Designing a minibinder against cytochrome c

A protein surface that mixes charged side chains, exposed backbone and nonpolar rings poses a chemical problem: a binder must cover the greasy parts without leaving buried polar groups unpaired. Here that surface belongs to cytochrome c from Gammaproteobacteria, and the binder is a helical protein of 88 residues. Every structure and outcome is a prediction from a modeled interface, with nothing measured.

Target sequence: MINSSLFAYAETSHRTPSIKKQQALLHLLKQDCGSCHGMLLKGGLGPPLLMKNLEDKPIELIINTILYGRPGTAMPPWQGLLSTQDATWLAQQLKTGVIE

Starting binder: PLSEEERRLFRESIAELRKTREGRAILRIIGHLVRFIKANGEFSREQKERVVGMAERHVLRYFKKYLDEEDAKRIAEIFAKYMREALA

Computed backbone of the complex, before any changes:
């Protein structure tokens, strides 16, 4: 397992933020995304972000919406504050409903 | 409205934000939201205040990396005041 742990860290750098970064991203979700989508993600200025609201949207759409925003809507681009890895992890959390 | 001193500090703070990728992203978020909300008269005072609070927190987190908390808070409050005036 120790040797597999070193191998897993290399894979993690491509796909999953560190645990410390994950905690920061959850804080961002609640404080910053919640400012527009509601603190319980049930909607507000922006649409609801519950698993049931996202289940039929491809994850790539959610990732790109986070990074680049949606022109003509209130959703700004988050690129530069969030990496693609960060946005991917957030999108996964939203689609699985783990944070609900 | 912003005082003359506050306007000077605001301009200096924008120049500092432009120097980094994180700072430019914060400016893009603020600019996008201000432009969109001004173009659309559908937003309540409460909705506008939530957006202002979000922007203020990002500005505060950014400047706390370089300045003491008191100075960082002052800058963040100036950005919030600017946004409230722009969205009024």
């Amino acid at each position: 397992m120790i040797n597999s742990s070193l191998f897993a860290y290399a894979e993690t750098s491509h796909r999953t933020p560190s645990i410390k970064k994950q905690q920061a991203l959850l804080h961002l979700l609640k404080q910053d995304c919640g400012s527009c989508h509601g603190m319980l993600l049930k909607g507000g200025l922006g649409p609801p972000l519950l698993m049931k609201n996202l289940e039929d949207k491809p994850i790539e759409l959610i990732i790109n919406t986070i990074l680049y925003g949606r022109p003509g809507t209130a959703m700004p681009p988050w690129q530069g504050l969030l990496s693609t890895q960060d946005a991917t992890w957030l999108a996964q959390q939203l689609k699985t409903g783990v944070i609900e | 409205p912003l005082s003359e001193e506050e306007r000077r500090l605001f301009r200096e703070s924008i120049a500092e934000l432009r120097k980094t990728r994180e700072g430019r992203a914060i400016l893009r978020i603020i600019g996008h939201l201000v432009r969109f909300i001004k173009a659309n008269g559908e937003f309540s005072r409460e909705q506008k205040e939530r957006v202002v609070g979000m922007a203020e927190r990002h500005v505060l987190r950014y400047f706390k990396k370089y300045l003491d908390e008191e100075d960082a808070k002052r800058i963040a409050e100036i950005f919030a005041k600017y946004m409230r005036e722009a969205l009024a």

Each variant is made from the parent sequence, the best design so far. Residues belong to the binder unless marked as the target's.

Problem: What do His32→Trp, Leu33→Ser and Phe36→Met, all in helix 2, do to the starting design?

Solution: The variant ranks lower and is dropped. Neither it nor the start docks convincingly, so contacts cannot explain why.

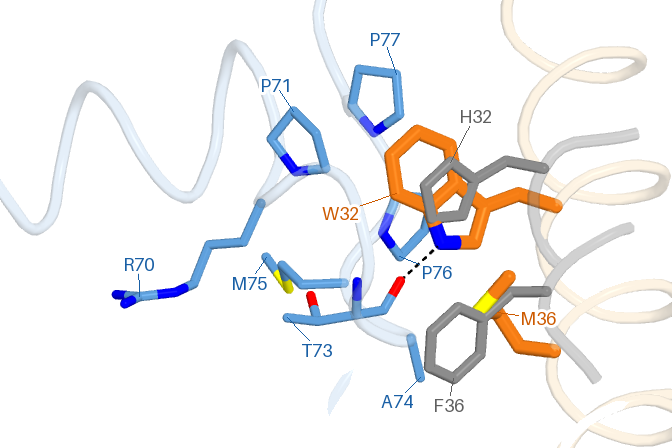
His32→Trp and Phe36→Met near target Thr73 and Pro76, with old side chains gray, new ones orange and target residues blue. In every panel, a dashed line is a polar contact in that particular model; the text follows the consensus of the predictions, so the two can differ.

Problem: How do Glu22→Leu and Ala25→Tyr, earlier in helix 2, fare?

Solution: Predicted affinity is lower, and the parent sequence stays. A charge disappears and bulk is added, but there is no reliable complex to interpret.

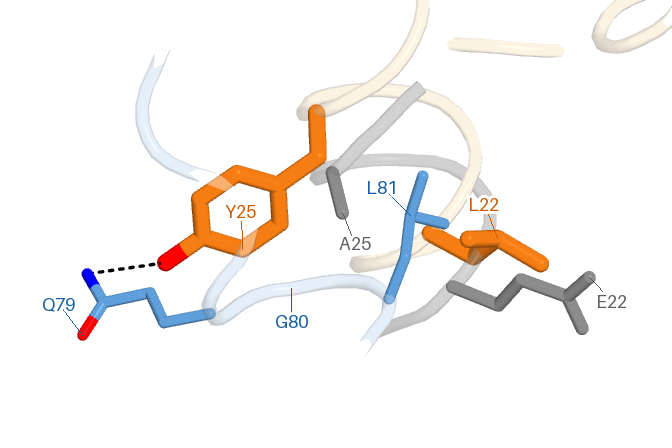
Glu22→Leu and Ala25→Tyr near target Gln79, Gly80 and Leu81.

Problem: What follows from Ala76→Gly in helix 4?

Solution: The ranking is essentially unchanged, and the mutation is not kept. Removing this methyl group leaves the binding mode unresolved.

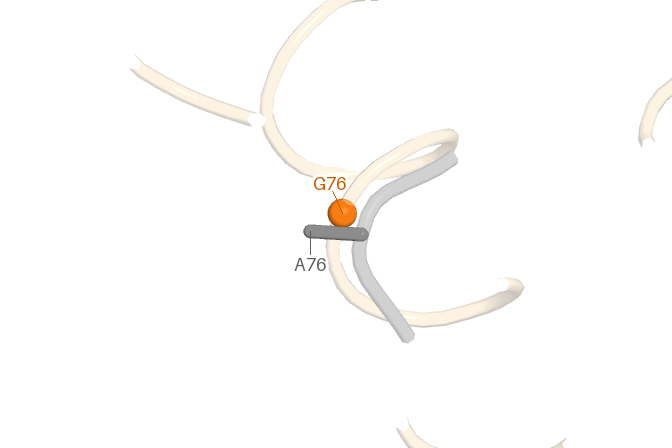
Ala76→Gly, with no target residue close enough to draw.

Problem: What happens with Phe36→Thr in helix 2 and Arg50→Asn in helix 3?

Solution: The pair is predicted to boost binding and enters the parent sequence. A well-defined complex emerges, with Thr36 against target Thr73 and Asn50 against target Ser35. Compact polar side chains may suit these small hydroxyl-bearing neighbors, though neither mutation is tested alone.

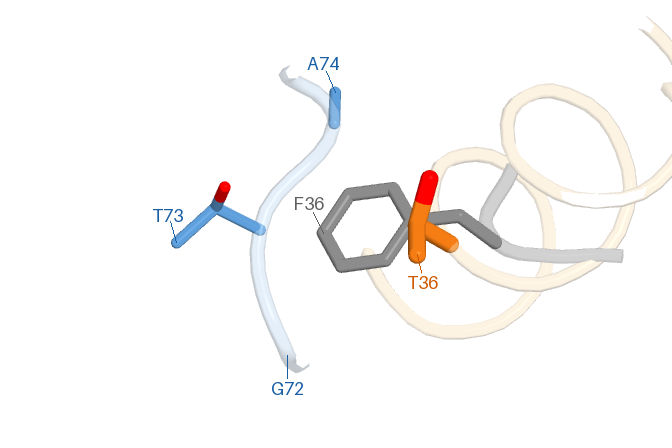
Phe36→Thr beside target Gly72, Thr73 and Ala74.

Problem: How does helix 2 respond to Arg21→Lys, Ile29→Ser and His32→Leu?

Solution: Predicted affinity is far lower, so all three are discarded. In the parent sequence, Arg21 meets target Gly80, Ile29 nestles against target Pro76, Trp78 and Leu81, and His32 hydrogen-bonds to the backbone of target Thr73 and Met75. The variant has no dependable placement, plausibly because serine covers little nonpolar surface and leucine cannot make those bonds.

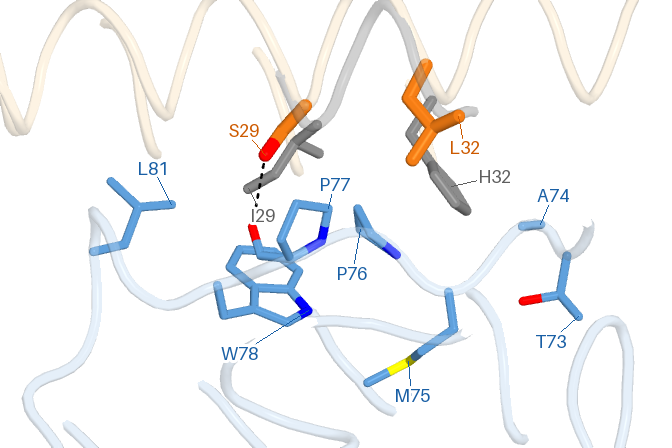
Ile29→Ser and His32→Leu near target Thr73, Met75, Pro76 and Trp78.

Problem: What is the effect of Ala25→Phe with His58→Val in helix 3?

Solution: The predicted effect is negative, and neither is kept. Ala25 lies against target Gly80 and Leu81, where a ring may not fit, while His58 makes a hydrogen bond to target Asp32 that valine cannot. The variant's docking is uncertain.

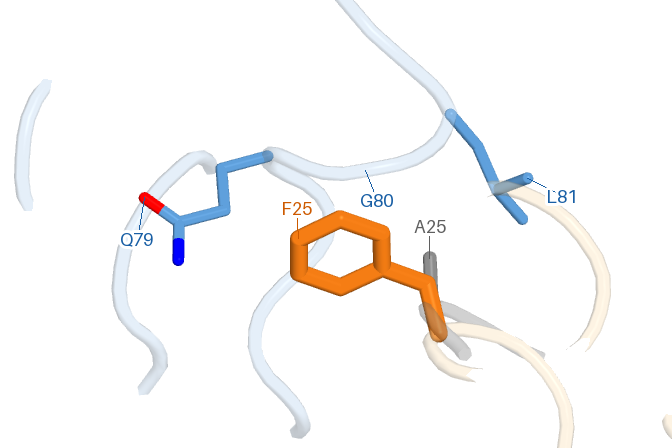
Ala25→Phe near target Gln79, Gly80 and Leu81.

Problem: Where does a variant with Arg21→Tyr and Val51→Leu rank?

Solution: It ranks far lower and is set aside. Arg21 touches target Gly80, and Val51 in helix 3 only grazes target Cys36 and Leu45. These modest contacts do not explain why the modeled complex becomes unreliable.

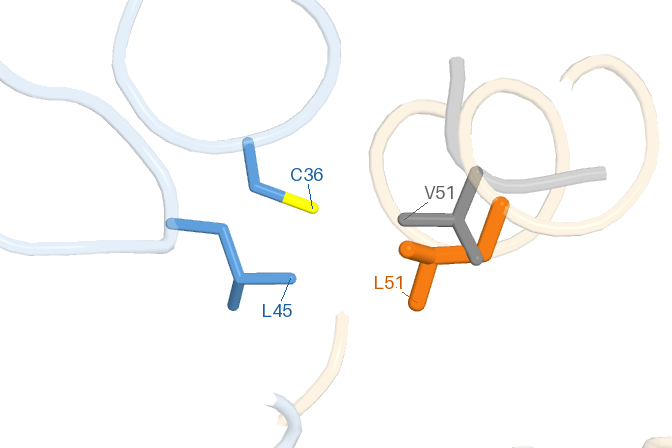
Val51→Leu near target Cys36 and Leu45.

Problem: What comes of Arg28→Val in helix 2 and Gln47→Asp in helix 3?

Solution: Predicted affinity is higher, and both carry forward. Position 28 trades a hydrogen bond to the backbone of target Gln79 for contact with target Pro77, whose ring probably suits nonpolar valine. Asp47, like the glutamine, rests on target Leu45. The gain comes although Arg21, Ile26 and His32 lose packing against target Gly80, Leu81 and Pro77, respectively.

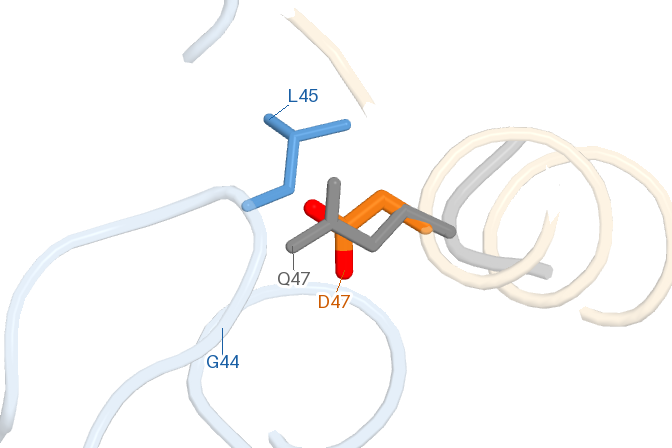
Gln47→Asp beside target Gly44 and Leu45.

Problem: How do Ile29→Trp and Asp47→Tyr compare with this parent sequence?

Solution: They are predicted to diminish binding sharply and are dropped. No clear docking remains. The large rings may crowd target Pro76, Trp78 and Leu81 at position 29, or target Leu45 at position 47.

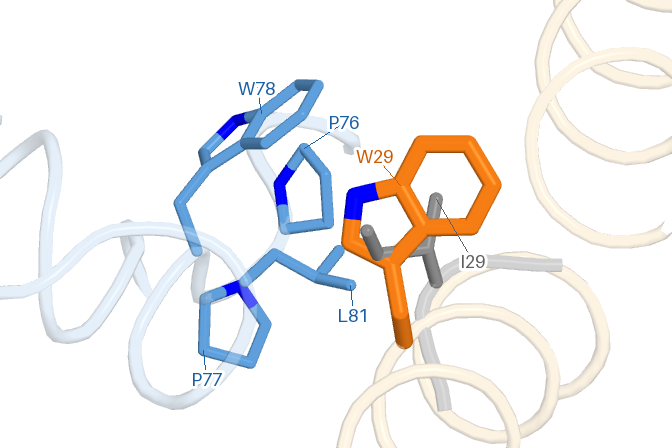
Ile29→Trp near target Pro76, Trp78 and Leu81.

Problem: What do Arg21→Glu and Met54→Gln do?

Solution: The predicted effect is strongly negative, leaving the parent sequence in place. Arg21 now only brushes the target, whereas Met54 in helix 3 presses against target Asp32, Ser35 and Trp78. A polar amide may be a poor partner for that tryptophan, although the variant cannot be placed reliably.

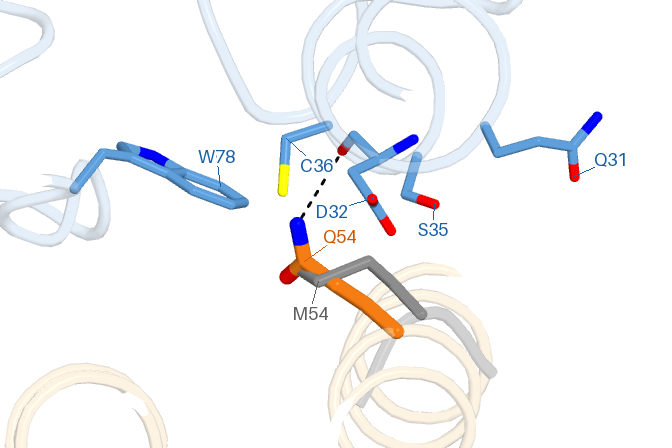
Met54→Gln near target Asp32, Ser35 and Trp78.

Problem: How does the combination of Ala25→Ser, His32→Tyr and Met54→Lys fare?

Solution: It ranks much lower and is not kept. The binding mode becomes unclear. Serine adds polarity beside target Leu81, tyrosine may not reproduce histidine's backbone bonds, and lysine puts a charge where methionine meets target Trp78. Any of these could contribute.

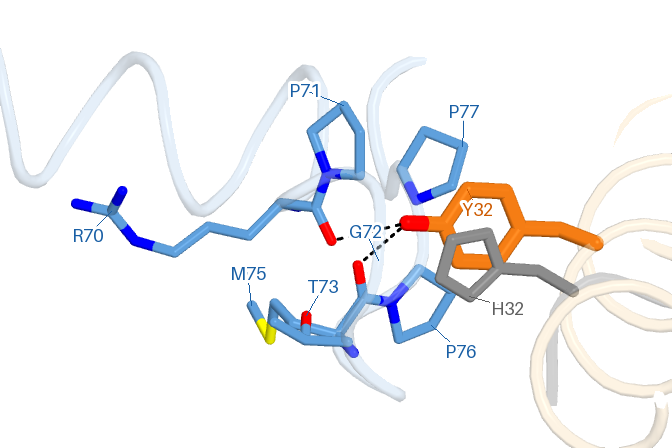
His32→Tyr near target Thr73, Met75 and Pro76.

Problem: What does His58→Leu do alone?

Solution: Predicted affinity is far higher, making this the parent sequence. Position 58 gives up its hydrogen bond to target Asp32 and settles against target Trp78, while Arg57 gains a salt bridge to that aspartate. This seems a better division of labor, with hydrocarbon on the ring and positive charge on the acid. Ile26 and His32 also regain target Leu81 and Pro77, though Ile37 loses target Leu45.

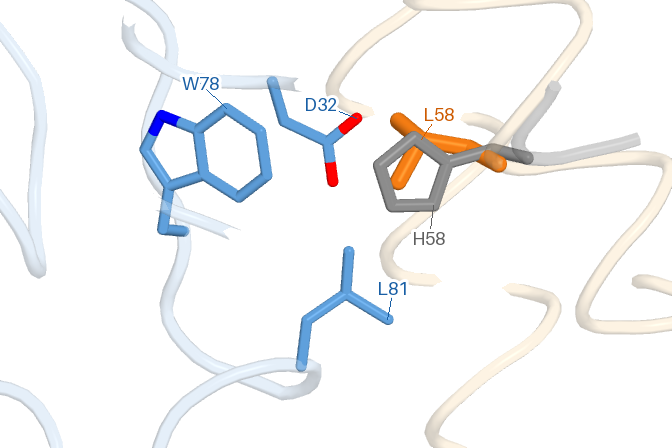
His58→Leu near target Asp32, Trp78 and Leu81.

Problem: What results from Arg21→Pro, Leu58→Val and Arg61→Lys?

Solution: The variant ranks lower and is discarded. Pro21 loses arginine's hydrogen bond to the backbone of target Gly80. Val58, perhaps too short, no longer covers target Trp78. Lys61 in helix 3 preserves arginine's salt bridge to target Asp32, making it the least likely cause.

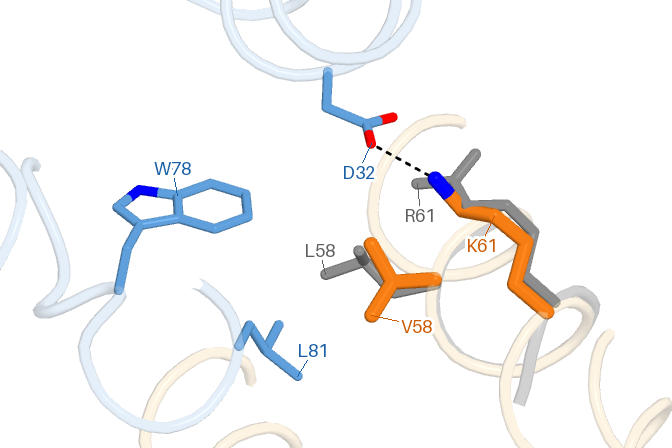
Leu58→Val and Arg61→Lys near target Asp32, Trp78 and Leu81.

Problem: What is predicted for Ala25→Ser, Ile29→Ala and Thr36→Arg?

Solution: A large negative effect is predicted, so the parent sequence stands. The binder no longer docks convincingly. Positions 25 and 29 offer a less greasy surface to target Leu81, and arginine may be too long beside target Thr73.

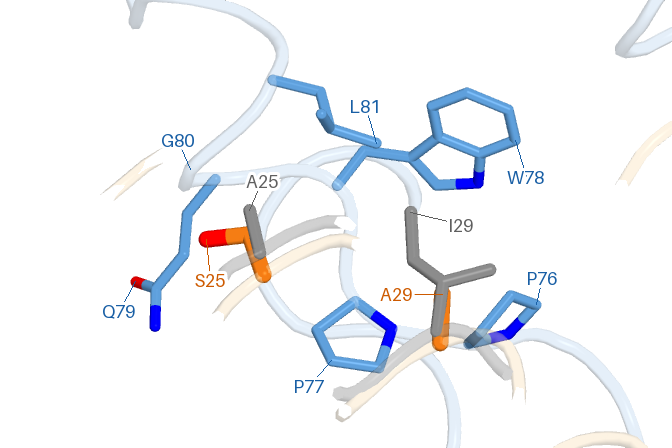
Ala25→Ser and Ile29→Ala near target Pro76, Trp78, Gly80 and Leu81.

Problem: How do Ala15→Val, Ile26→Thr and Met54→Leu affect the design?

Solution: It ranks higher, and all three are kept. Val15 in helix 1 makes no lasting target contact, and Thr26 loosens contact with target Leu81. Leu54 retains target Asp32 and Trp78 but leaves target Ser35. Elsewhere, Thr36, Ile37 and Arg57 gain target Ala74, Leu45 and Gln31, respectively, while His32 loses target Pro77. Leucine may seat the helix better, but its contribution is not isolated.

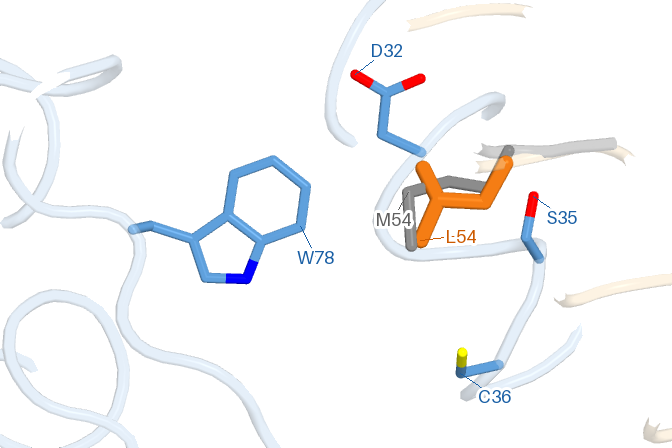
Met54→Leu near target Asp32, Ser35 and Trp78.

Problem: What does Arg61→Thr do alone?

Solution: It is predicted to diminish binding, so arginine stays. Short, neutral threonine makes no stable target contact, and the lost salt bridge to target Asp32 is the likely reason.

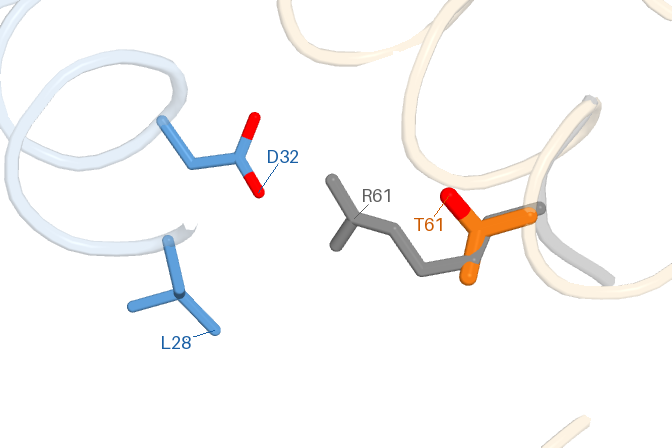
Arg61→Thr near target Leu28 and Asp32.

Problem: What happens with Ile29→Ala and the loop mutation Phe43→Asp?

Solution: Predicted affinity is lower, and neither is kept. Ala29 loses target Trp78 and only skims target Pro76, Pro77 and Leu81. Asp43 hardly reaches target Leu45, which phenylalanine covers. Glu22 and Ile37 lose contacts too. The reduced nonpolar packing apparently outweighs His32 regaining target Pro77 and Asn50 bonding to the backbone of target Ser35.

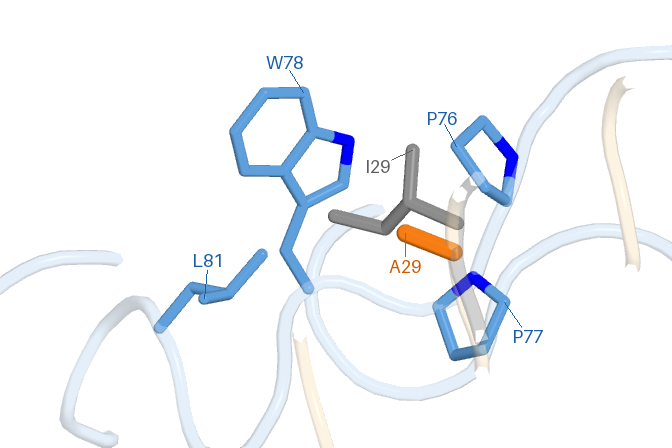
Ile29→Ala near target Pro76, Trp78 and Leu81.

The best design carries Ala15→Val, Ile26→Thr, Arg28→Val, Phe36→Thr, Gln47→Asp, Arg50→Asn, Met54→Leu and His58→Leu. It ranks far higher than the start, and its interface is modeled with confidence.

Final binder: PLSEEERRLFRESIVELRKTREGRATLVIIGHLVRTIKANGEFSREDKENVVGLAERLVLRYFKKYLDEEDAKRIAEIFAKYMREALA

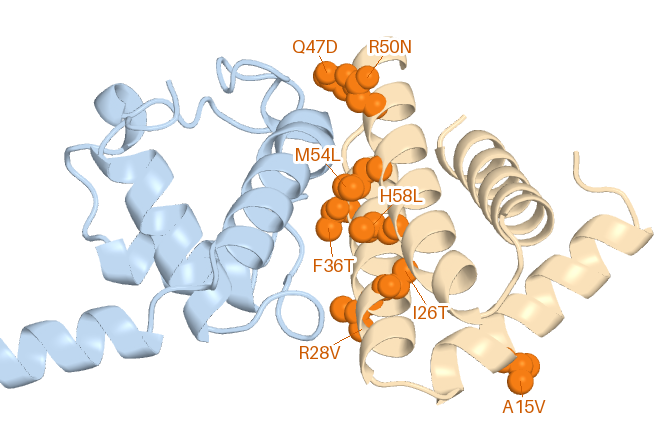
The final complex, with the target pale blue, the binder pale orange and side chains that differ from the start as orange spheres.

The predictions favor medium-sized aliphatic side chains against the target loop from Pro76 to Leu81: Val28, Ile29, Leu54 and Leu58, with small Ala25 beside target Gly80. They also favor positive charge at target Asp32, supplied by Arg57 and Arg61, and backbone hydrogen bonds from His32 to target Thr73 and Met75. Compact, polar Thr36 and Asn50 meet target Thr73 and Ser35, while Ile37, Phe43 and Asp47 surround target Leu45.

Of these, only Leu58 and Arg61 are supported by single mutations. With that caution, the predictions advise against enlarging Ala25, shrinking or enlarging Ile29, replacing His32, making position 54 polar, or removing the charge at position 61.